The site to be bound on 5-hydroxyisourate hydrolase poses a mixed chemical problem. Its strands and loops set leucines, prolines and a tyrosine among histidines and arginines, so a binder has to cover nonpolar surface while giving partners to the polar groups it shields from water. The binder here is a nanobody, and residues are numbered sequentially along each chain, not by an antibody scheme.

Target sequence: MASGMRSPITSHVLDAQRGQPAQGVRVELKRENPSTQSWDFVSTDTTNKDGRAVALLPPGSQVEPGLYVMRFYTQAYFTELDQKSFYPFVEVHFCVDQPSDHYHIPLLLSSHSYTTYRGS

Starting nanobody: QLQLQESGPGLVKPSETLSLTCTVSGGSTRPIIDAEGWIRQPPGKGLEWIGHIINSESTHYNPSLENRVTISVDTSKNQFSLKLSSVTAADTAVYYCARFLIYYDDGDSYFEYYRGQGTLVTVSS

Structure prediction before any mutation:
Amino acid sequence: MASGMRSPITSHVLDAQRGQPAQGVRVELKRENPSTQSWDFVSTDTTNKDGRAVALLPPGSQVEPGLYVMRFYTQAYFTELDQKSFYPFVEVHFCVDQPSDHYHIPLLLSSHSYTTYRGS
Amino acid sequence: QLQLQESGPGLVKPSETLSLTCTVSGGSTRPIIDAEGWIRQPPGKGLEWIGHIINSESTHYNPSLENRVTISVDTSKNQFSLKLSSVTAADTAVYYCARFLIYYDDGDSYFEYYRGQGTLVTVSS
Repeated sequence: MASGMRSPITSHVLDAQRGQPAQGVRVELKRENPSTQSWDFVSTDTTNKDGRAVALLPPGSQVEPGLYVMRFYTQAYFTELDQKSFYPFVEVHFCVDQPSDHYHIPLLLSSHSYTTYRGS
Repeated sequence: QLQLQESGPGLVKPSETLSLTCTVSGGSTRPIIDAEGWIRQPPGKGLEWIGHIINSESTHYNPSLENRVTISVDTSKNQFSLKLSSVTAADTAVYYCARFLIYYDDGDSYFEYYRGQGTLVTVSS
């Protein structure tokens, strides 16, 4: 993936239970409407074979500043693997304040734990 | 380059403690997340996550096992270990140690995953 030609918001999901990328996790992106304080749908994507959601926004586009939430449909993922999961889904909230920056929302996932991080 | 090897007894008596060590050889360079942990596969069944320790600090365990399991790290020996107490025949499985290394570079993450070859542990009287 060329640096200047990627979605400004991406995700990467790794499955700690199977030791591999989590393919097939549906991801939903919303932005808070500052006028109504409701959540507006922005996009959806599904993680590819490398566990990446790379098509949430047009490649190379700028991102509207604001408060975002990314929802990962993790229970559905584990259900397709005949495995139990504690979480019905996982949501990660993040702020966008520099339209030209790239925002990467990663998730290390197990049936009963998740970890997210922001690199420096 | 980085390799993991399980070691420990292959036969454990019921009610005793299963104890395994994973020896890490090779190195890594400053990951954001270093998850060292254990998974197992009982005969004829899928993989079961046992737990992991994040950055040698935060332990996360499968709740079905959490009152019986301890994962610990010995950084001076490049080892991490699993102890599972009060075992029964249901704990018979192939046990794997595993390590996720997650790096953040240029606004993206990438990962390395390492898993040992696995060691069969049989719980039998």

Every structure and outcome below is computed, not measured.

In the starting model, the nanobody's CDR3 loop supplies most of the interface, reaching from target Leu14 and Leu108 to target His12, Arg52 and His104. CDR1 meets target Tyr117, while CDR2 and the framework lie against the loop around target Ser113. Each mutant is made from the best design so far and compared with it.

## Mutant 1: I33W and F100H

What happens when I33W in CDR1 is combined with F100H in CDR3?

Result: Predicted affinity decreases sharply, and both substitutions are dropped. Binder Ile33 originally rests on target Tyr117, and binder Phe100 covers target Leu14, Asp15, Ala16, Gly19 and Leu108. The mutant cannot be placed reliably, so its contacts are unknown. Tryptophan may be too bulky, or histidine too polar beside the leucines, but their effects cannot be separated here.

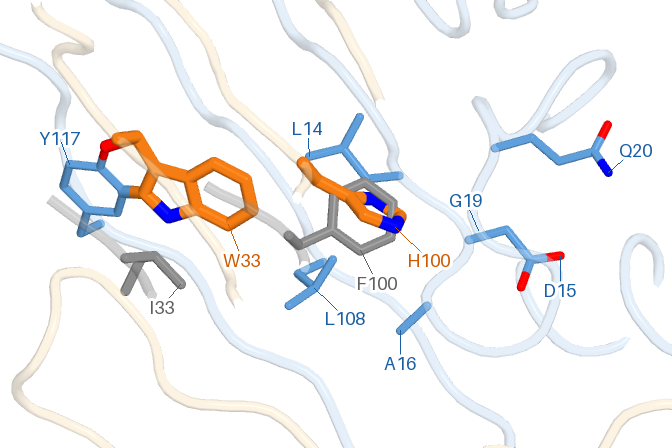
I33W and F100H near target Leu14, Leu108 and Tyr117, with old side chains in gray, new ones in orange and target residues in blue. Only one of the repeated predictions is pictured each time, with dashes for its possible hydrogen bonds; the discussion ignores those that don't recur across predictions.

## Mutant 2: I102V and S109K

How does CDR3 respond to I102V together with S109K?

Result: The mutant ranks far lower and is set aside. In the starting design, binder Ile102 touches target Leu14, Leu108 and Tyr117, while the hydroxyl of binder Ser109 hydrogen-bonds to target His12 and His104. No trustworthy arrangement emerges for the mutant. Valine removes a little nonpolar surface, and lysine brings a long cation toward target Arg52; either could contribute.

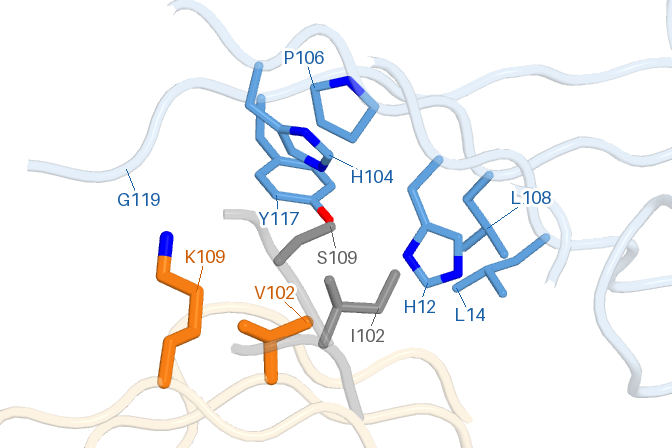
I102V and S109K, with the mutant overlaid on the earlier design's pose, beside target His12, Leu14, His104 and Tyr117.

## Mutant 3: S109R

What does S109R do on its own in CDR3?

Result: The predicted effect is strongly negative, so serine stays. Besides its hydroxyl bonds, binder Ser109 uses backbone hydrogen bonding to engage target Arg52 and His104. The mutant's binding geometry is uncertain, but arginine plausibly crowds this spot and repels target Arg52. By analogy, lysine alone might account for the previous result.

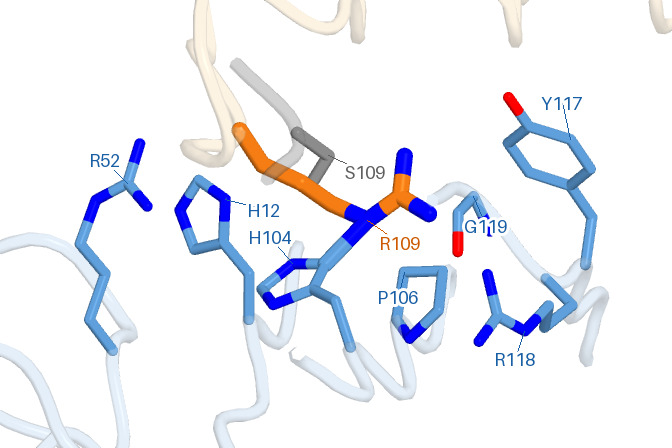
S109R among target His12, Arg52, His104 and Tyr117.

## Mutant 4: Y104T and Y113T

What follows when two CDR3 tyrosines become threonines, through Y104T and Y113T?

Result: Predicted affinity is about the same, and neither substitution is kept. Binder residue 104 loses target His104 but still meets Gly119, and binder residue 113 now only grazes target Gly19. Packing also lapses between binder His60 and target Ser113, and between binder Ile102 and target Leu108. A new hydrogen bond from binder Arg115 to the backbone of target Arg18 may offset these losses.

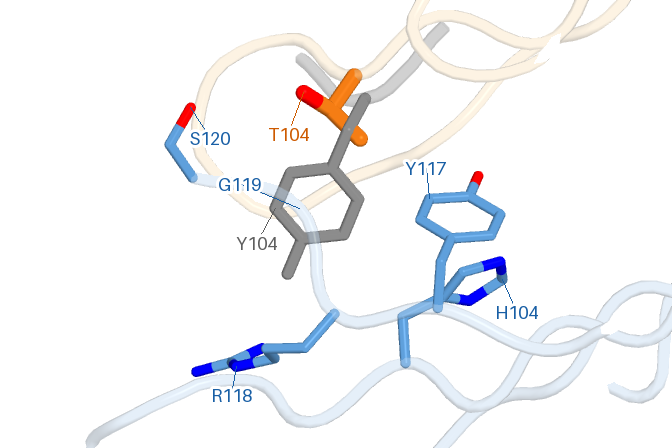
Y104T beside target His104, Tyr117 and Gly119.

## Mutant 5: I33Y

How does the single CDR1 substitution I33Y fare?

Result: It is predicted to destabilize the complex greatly and is discarded. Binder Ile33 lies against target Tyr117, whereas the tyrosine mutant yields no dependable model of the complex. Both mutants with an aromatic residue here do badly, which suggests room for a branched aliphatic group but not a large ring.

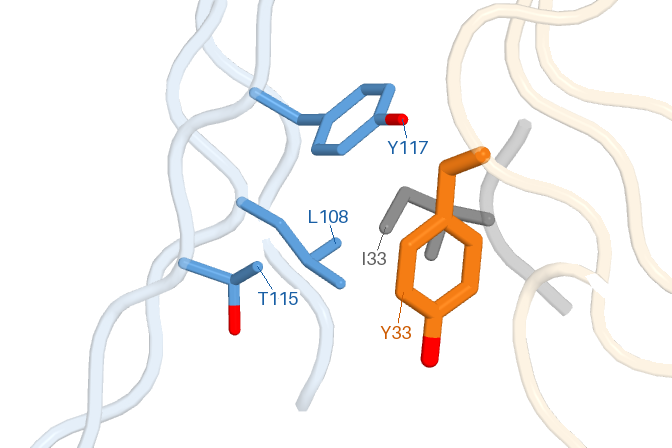
I33Y near target Leu108, Thr115 and Tyr117.

## Mutant 6: H60Q and I102Y

What is the effect of pairing H60Q in CDR2 with I102Y in CDR3?

Result: The ranking hardly moves, and the starting design stays. Binder Gln60 preserves histidine's hydrogen bond to target Ser113, though not its packing. Binder Tyr102 leaves target Leu14, Leu108 and Tyr117 for target His104 and Pro106. Binder Ser109 gains packing against target His104 but loses its bond to target His12. The backbone hydrogen bond from binder Asp106 to target Arg6 and the salt bridge from binder Asp108 to target Arg52 also disappear. The contacts do not explain why so much change costs so little.

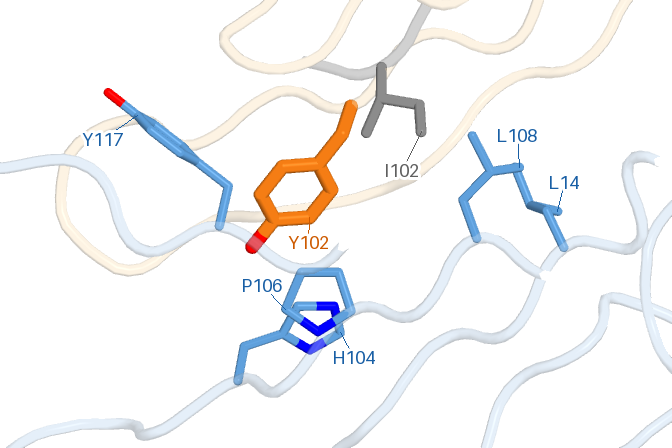
I102Y among target Leu14, His104, Pro106, Leu108 and Tyr117.

## Mutant 7: Y104W and F111Q

Where does a mutant carrying Y104W and F111Q, both in CDR3, rank?

Result: It ranks lower and is not carried forward. Before the change, binder Tyr104 contacts target His104 and Gly119, and binder Phe111 covers target Leu14 and Pro21. The new pose is too uncertain to interpret. Polar glutamine seems a poor match for that nonpolar patch, although the larger tryptophan could share the blame.

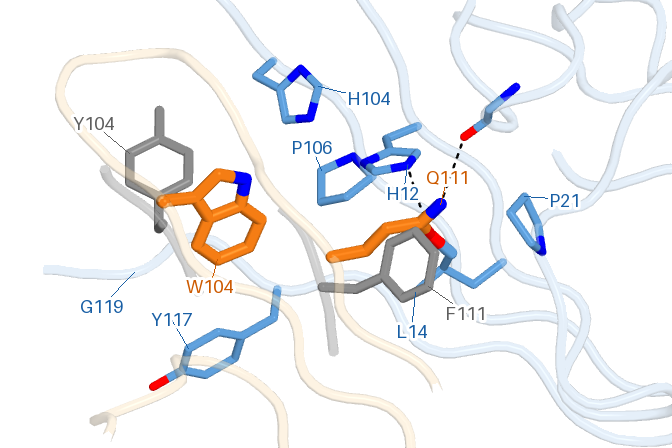
Y104W and F111Q with target Leu14, Pro21, His104 and Gly119.

## Mutant 8: Y104V

What if Y104V alone replaces this CDR3 ring with a small branched group?

Result: The predicted effect is neutral, and tyrosine is retained. Binder Val104 gives up target His104, keeps Gly119 and picks up Tyr117. One packing partner apparently substitutes for another, so a ring seems unnecessary here.

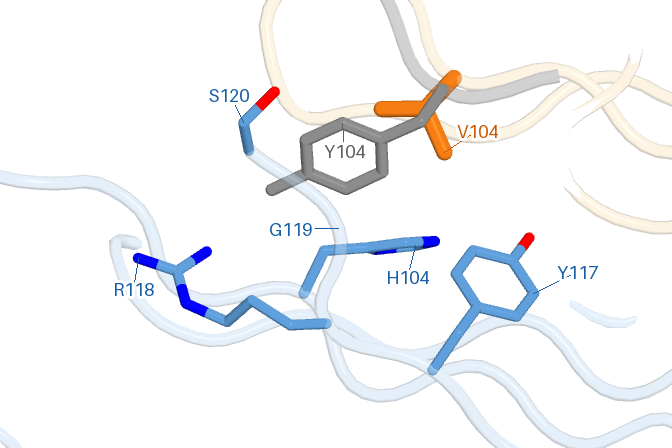
Y104V next to target His104, Tyr117 and Gly119.

## Mutant 9: Y104N

How does a polar amide, introduced by Y104N, behave in the same place?

Result: Predicted affinity is again essentially unchanged, and the substitution is not adopted. Binder Asn104 touches target Gly119 and Ser120 instead of His104 and Gly119. This spot by the end of the target chain is probably open enough to accept varied chemistry.

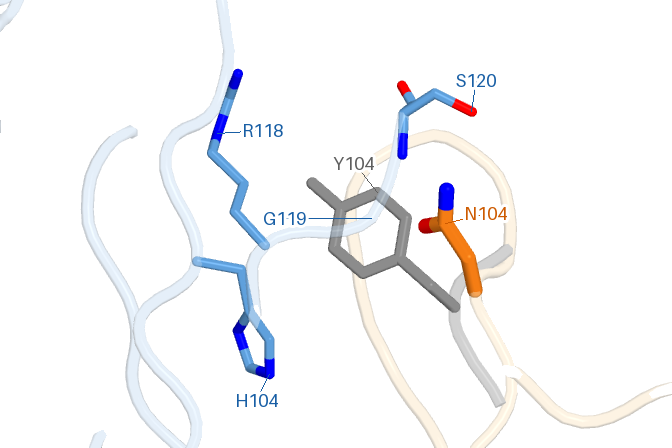
Y104N alongside target His104, Gly119 and Ser120.

## Mutant 10: D106F

What comes of exchanging a CDR3 carboxylate for a phenyl ring with D106F?

Result: The mutant ranks about level, so aspartate remains. Binder residue 106 makes a backbone hydrogen bond to target Arg6 in both versions. A main-chain interaction can survive a drastic side-chain change, which likely explains the indifference.

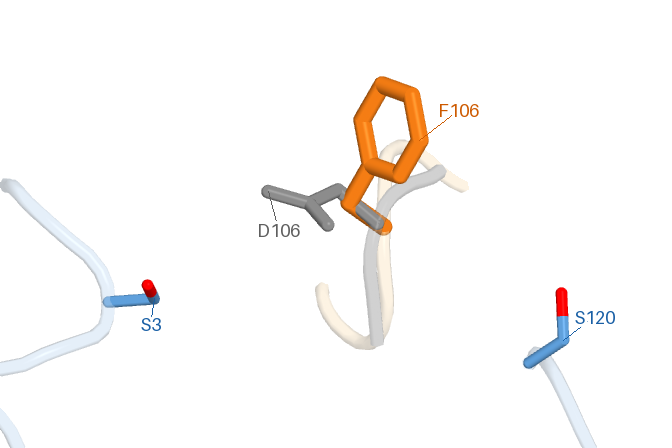
D106F with target Ser3 and Ser120.

## Mutant 11: F100M

How does the complex respond when F100M puts methionine near the start of CDR3?

Result: Predicted affinity increases greatly, making this the best design so far. Binder Met100 keeps phenylalanine's contacts with target Leu14 and Gly19 but releases Asp15, Ala16 and Leu108. Elsewhere, binder Ile32 reaches target Arg118, and binder Tyr104 meets target Pro106 and hydrogen-bonds to the backbone of target His104. A flexible nonpolar chain may let the surrounding loops settle where a rigid ring does not. That reading also fits the histidine of mutant 1, although it was never tried alone.

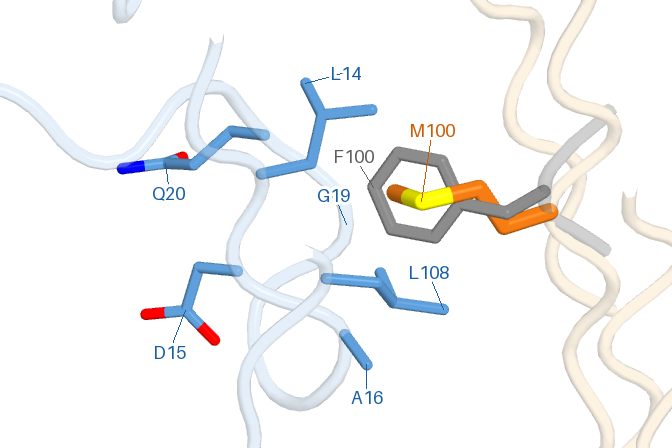
F100M near target Leu14, Ala16, Gly19 and Leu108.

## Mutant 12: D105E and S109D

With Met100 in the binder, what do the CDR3 substitutions D105E and S109D do?

Result: The predicted effect is positive, and both are carried forward. Binder residue 105 has no persistent target contact as either aspartate or glutamate. Binder Asp109 keeps serine's side-chain hydrogen bonds to target His12 and His104 and the backbone bond to Arg52, though not the backbone bond to His12. It adds a hydrogen bond to target Tyr117 and nestles against His12 and Tyr117. Binder Asp108 also gains a hydrogen bond to target His104, while binder Tyr104 loses target Pro106.

A short anion plausibly suits these hydrogen-bond donors, consistent with the poor showing of the lysine and arginine mutants. The contacts point to S109D, but no mutant isolates it, so the gain belongs to the pair.

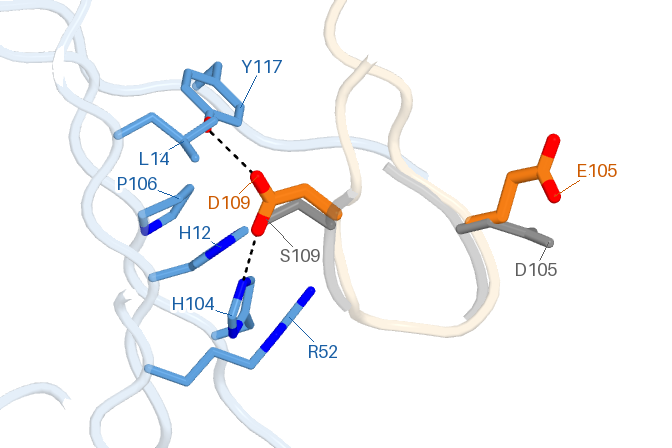
D105E and S109D with target His12, Arg52, His104 and Tyr117.

## Mutant 13: G107D

What happens when G107D adds another carboxylate to CDR3?

Result: Predicted affinity holds roughly steady, and glycine stays. Binder Asp107 retains the backbone hydrogen bond to target His102 and now also leans on that residue. The added contact may be too modest to matter, or may be offset by the loss of glycine's flexibility.

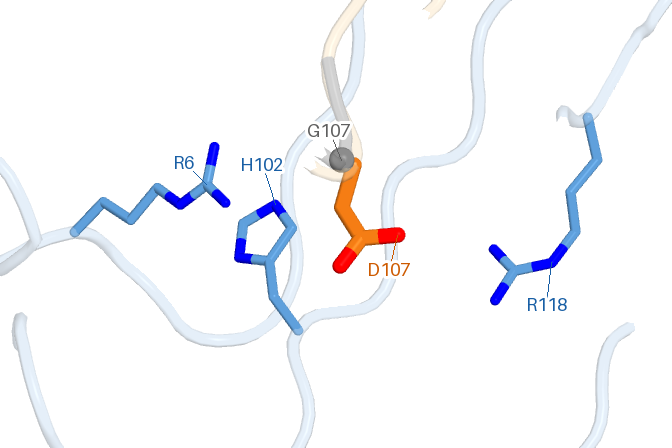
G107D close to target Arg6, His102 and Arg118.

## Mutant 14: F111L

How does F111L, an aromatic-to-aliphatic change in CDR3, affect the design?

Result: Predicted affinity is far lower, so phenylalanine is kept. Binder Phe111 spans target Leu14, Gln20 and Pro21, while leucine reaches only Leu14. A new salt bridge between binder Asp109 and target Arg52 does not make up the difference. The breadth of the ring appears to matter beyond hydrophobicity alone, which also fits the decline of the mutant containing F111Q.

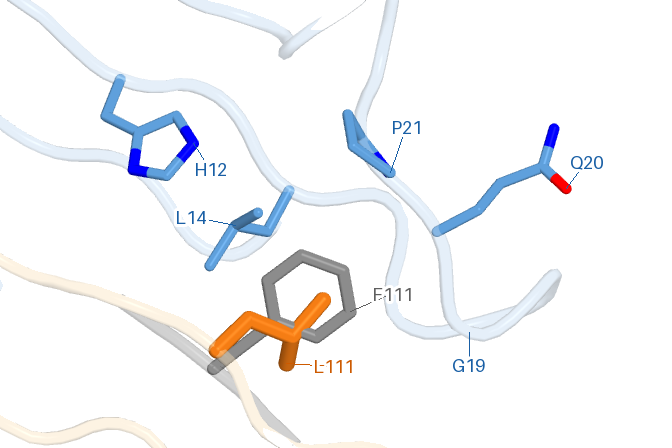
F111L facing target Leu14, Gln20 and Pro21.

## Mutant 15: I32V

What is the consequence of shortening a CDR1 side chain by one carbon with I32V?

Result: The rank is much the same, and isoleucine remains. Binder Ile32 sits against target Tyr117 and Arg118, whereas valine merely brushes Tyr117 and Gly119. Trp49 of the binder framework gains contact with target His112 and Ser113, perhaps compensating through a small shift of the nanobody.

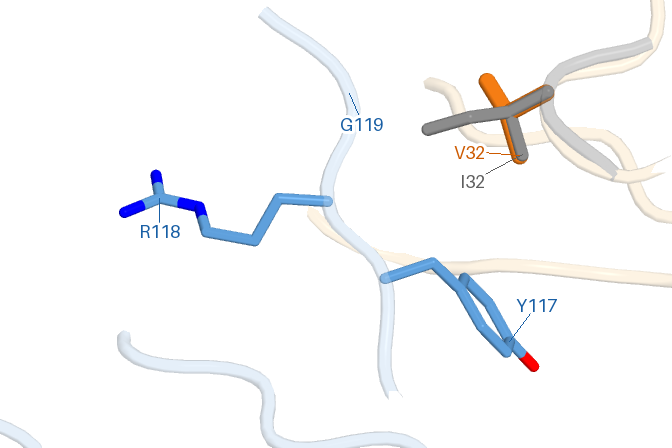
I32V beside target Tyr117, Arg118 and Gly119.

## Mutant 16: A35L

What does enlarging a CDR1 side chain through A35L do?

Result: The substitution is predicted to stabilize the complex and is kept. Binder Ala35 makes no lasting contact with the target, but leucine reaches target Ala16. Binder Ile33 also gains target Leu108, while binder Trp49 loses target Ser110. The longer side chain probably fills unused space and extends the nonpolar interface.

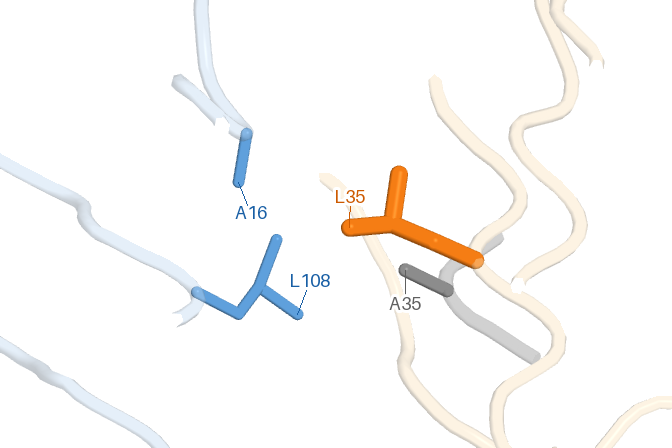
A35L near target Ala16 and Leu108.

## The resulting design

The best design overall is mutant 16, which carries A35L, F100M, D105E and S109D. It ranks far higher than the starting nanobody, and its interface is predicted with confidence.

Final sequence: QLQLQESGPGLVKPSETLSLTCTVSGGSTRPIIDLEGWIRQPPGKGLEWIGHIINSESTHYNPSLENRVTISVDTSKNQFSLKLSSVTAADTAVYYCARMLIYYEDGDDYFEYYRGQGTLVTVSS

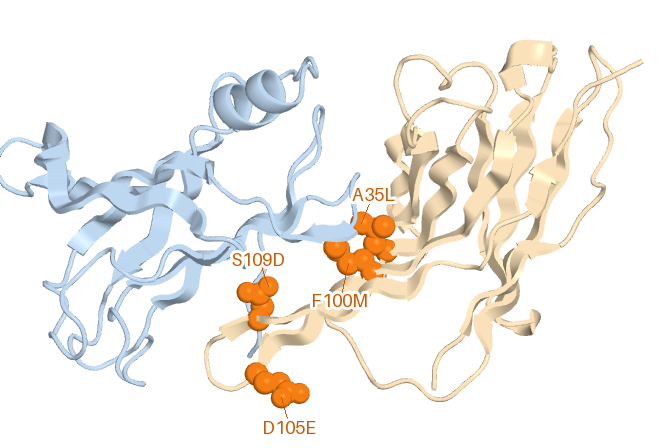
The whole final complex, with the target in pale blue, the binder in pale orange and the side chains that differ from the start as orange spheres.

## What this target wants

The predictions favor nonpolar side chains of the proper shape over target Leu14, Ala16, Gly19, Leu108 and Tyr117. On the binder, that means flexible methionine at 100, leucine at 35 and isoleucine at 33, supported by Ile102. Binder position 111 is best served by phenylalanine, broad enough to stretch from target Leu14 to Pro21.

Among target His12, Arg52, His104 and Tyr117, the models favor a short hydrogen-bonding residue at binder position 109. The best design has aspartate there, introduced together with Glu105, and its neighbor Asp108 pairs with target Arg52. Binder positions 32, 104, 106 and 107 are more permissive, since the single substitutions tried there change little.

The predictions argue against long cations at binder position 109, large aromatic rings at 33, and smaller or polar replacements for the ring at 111.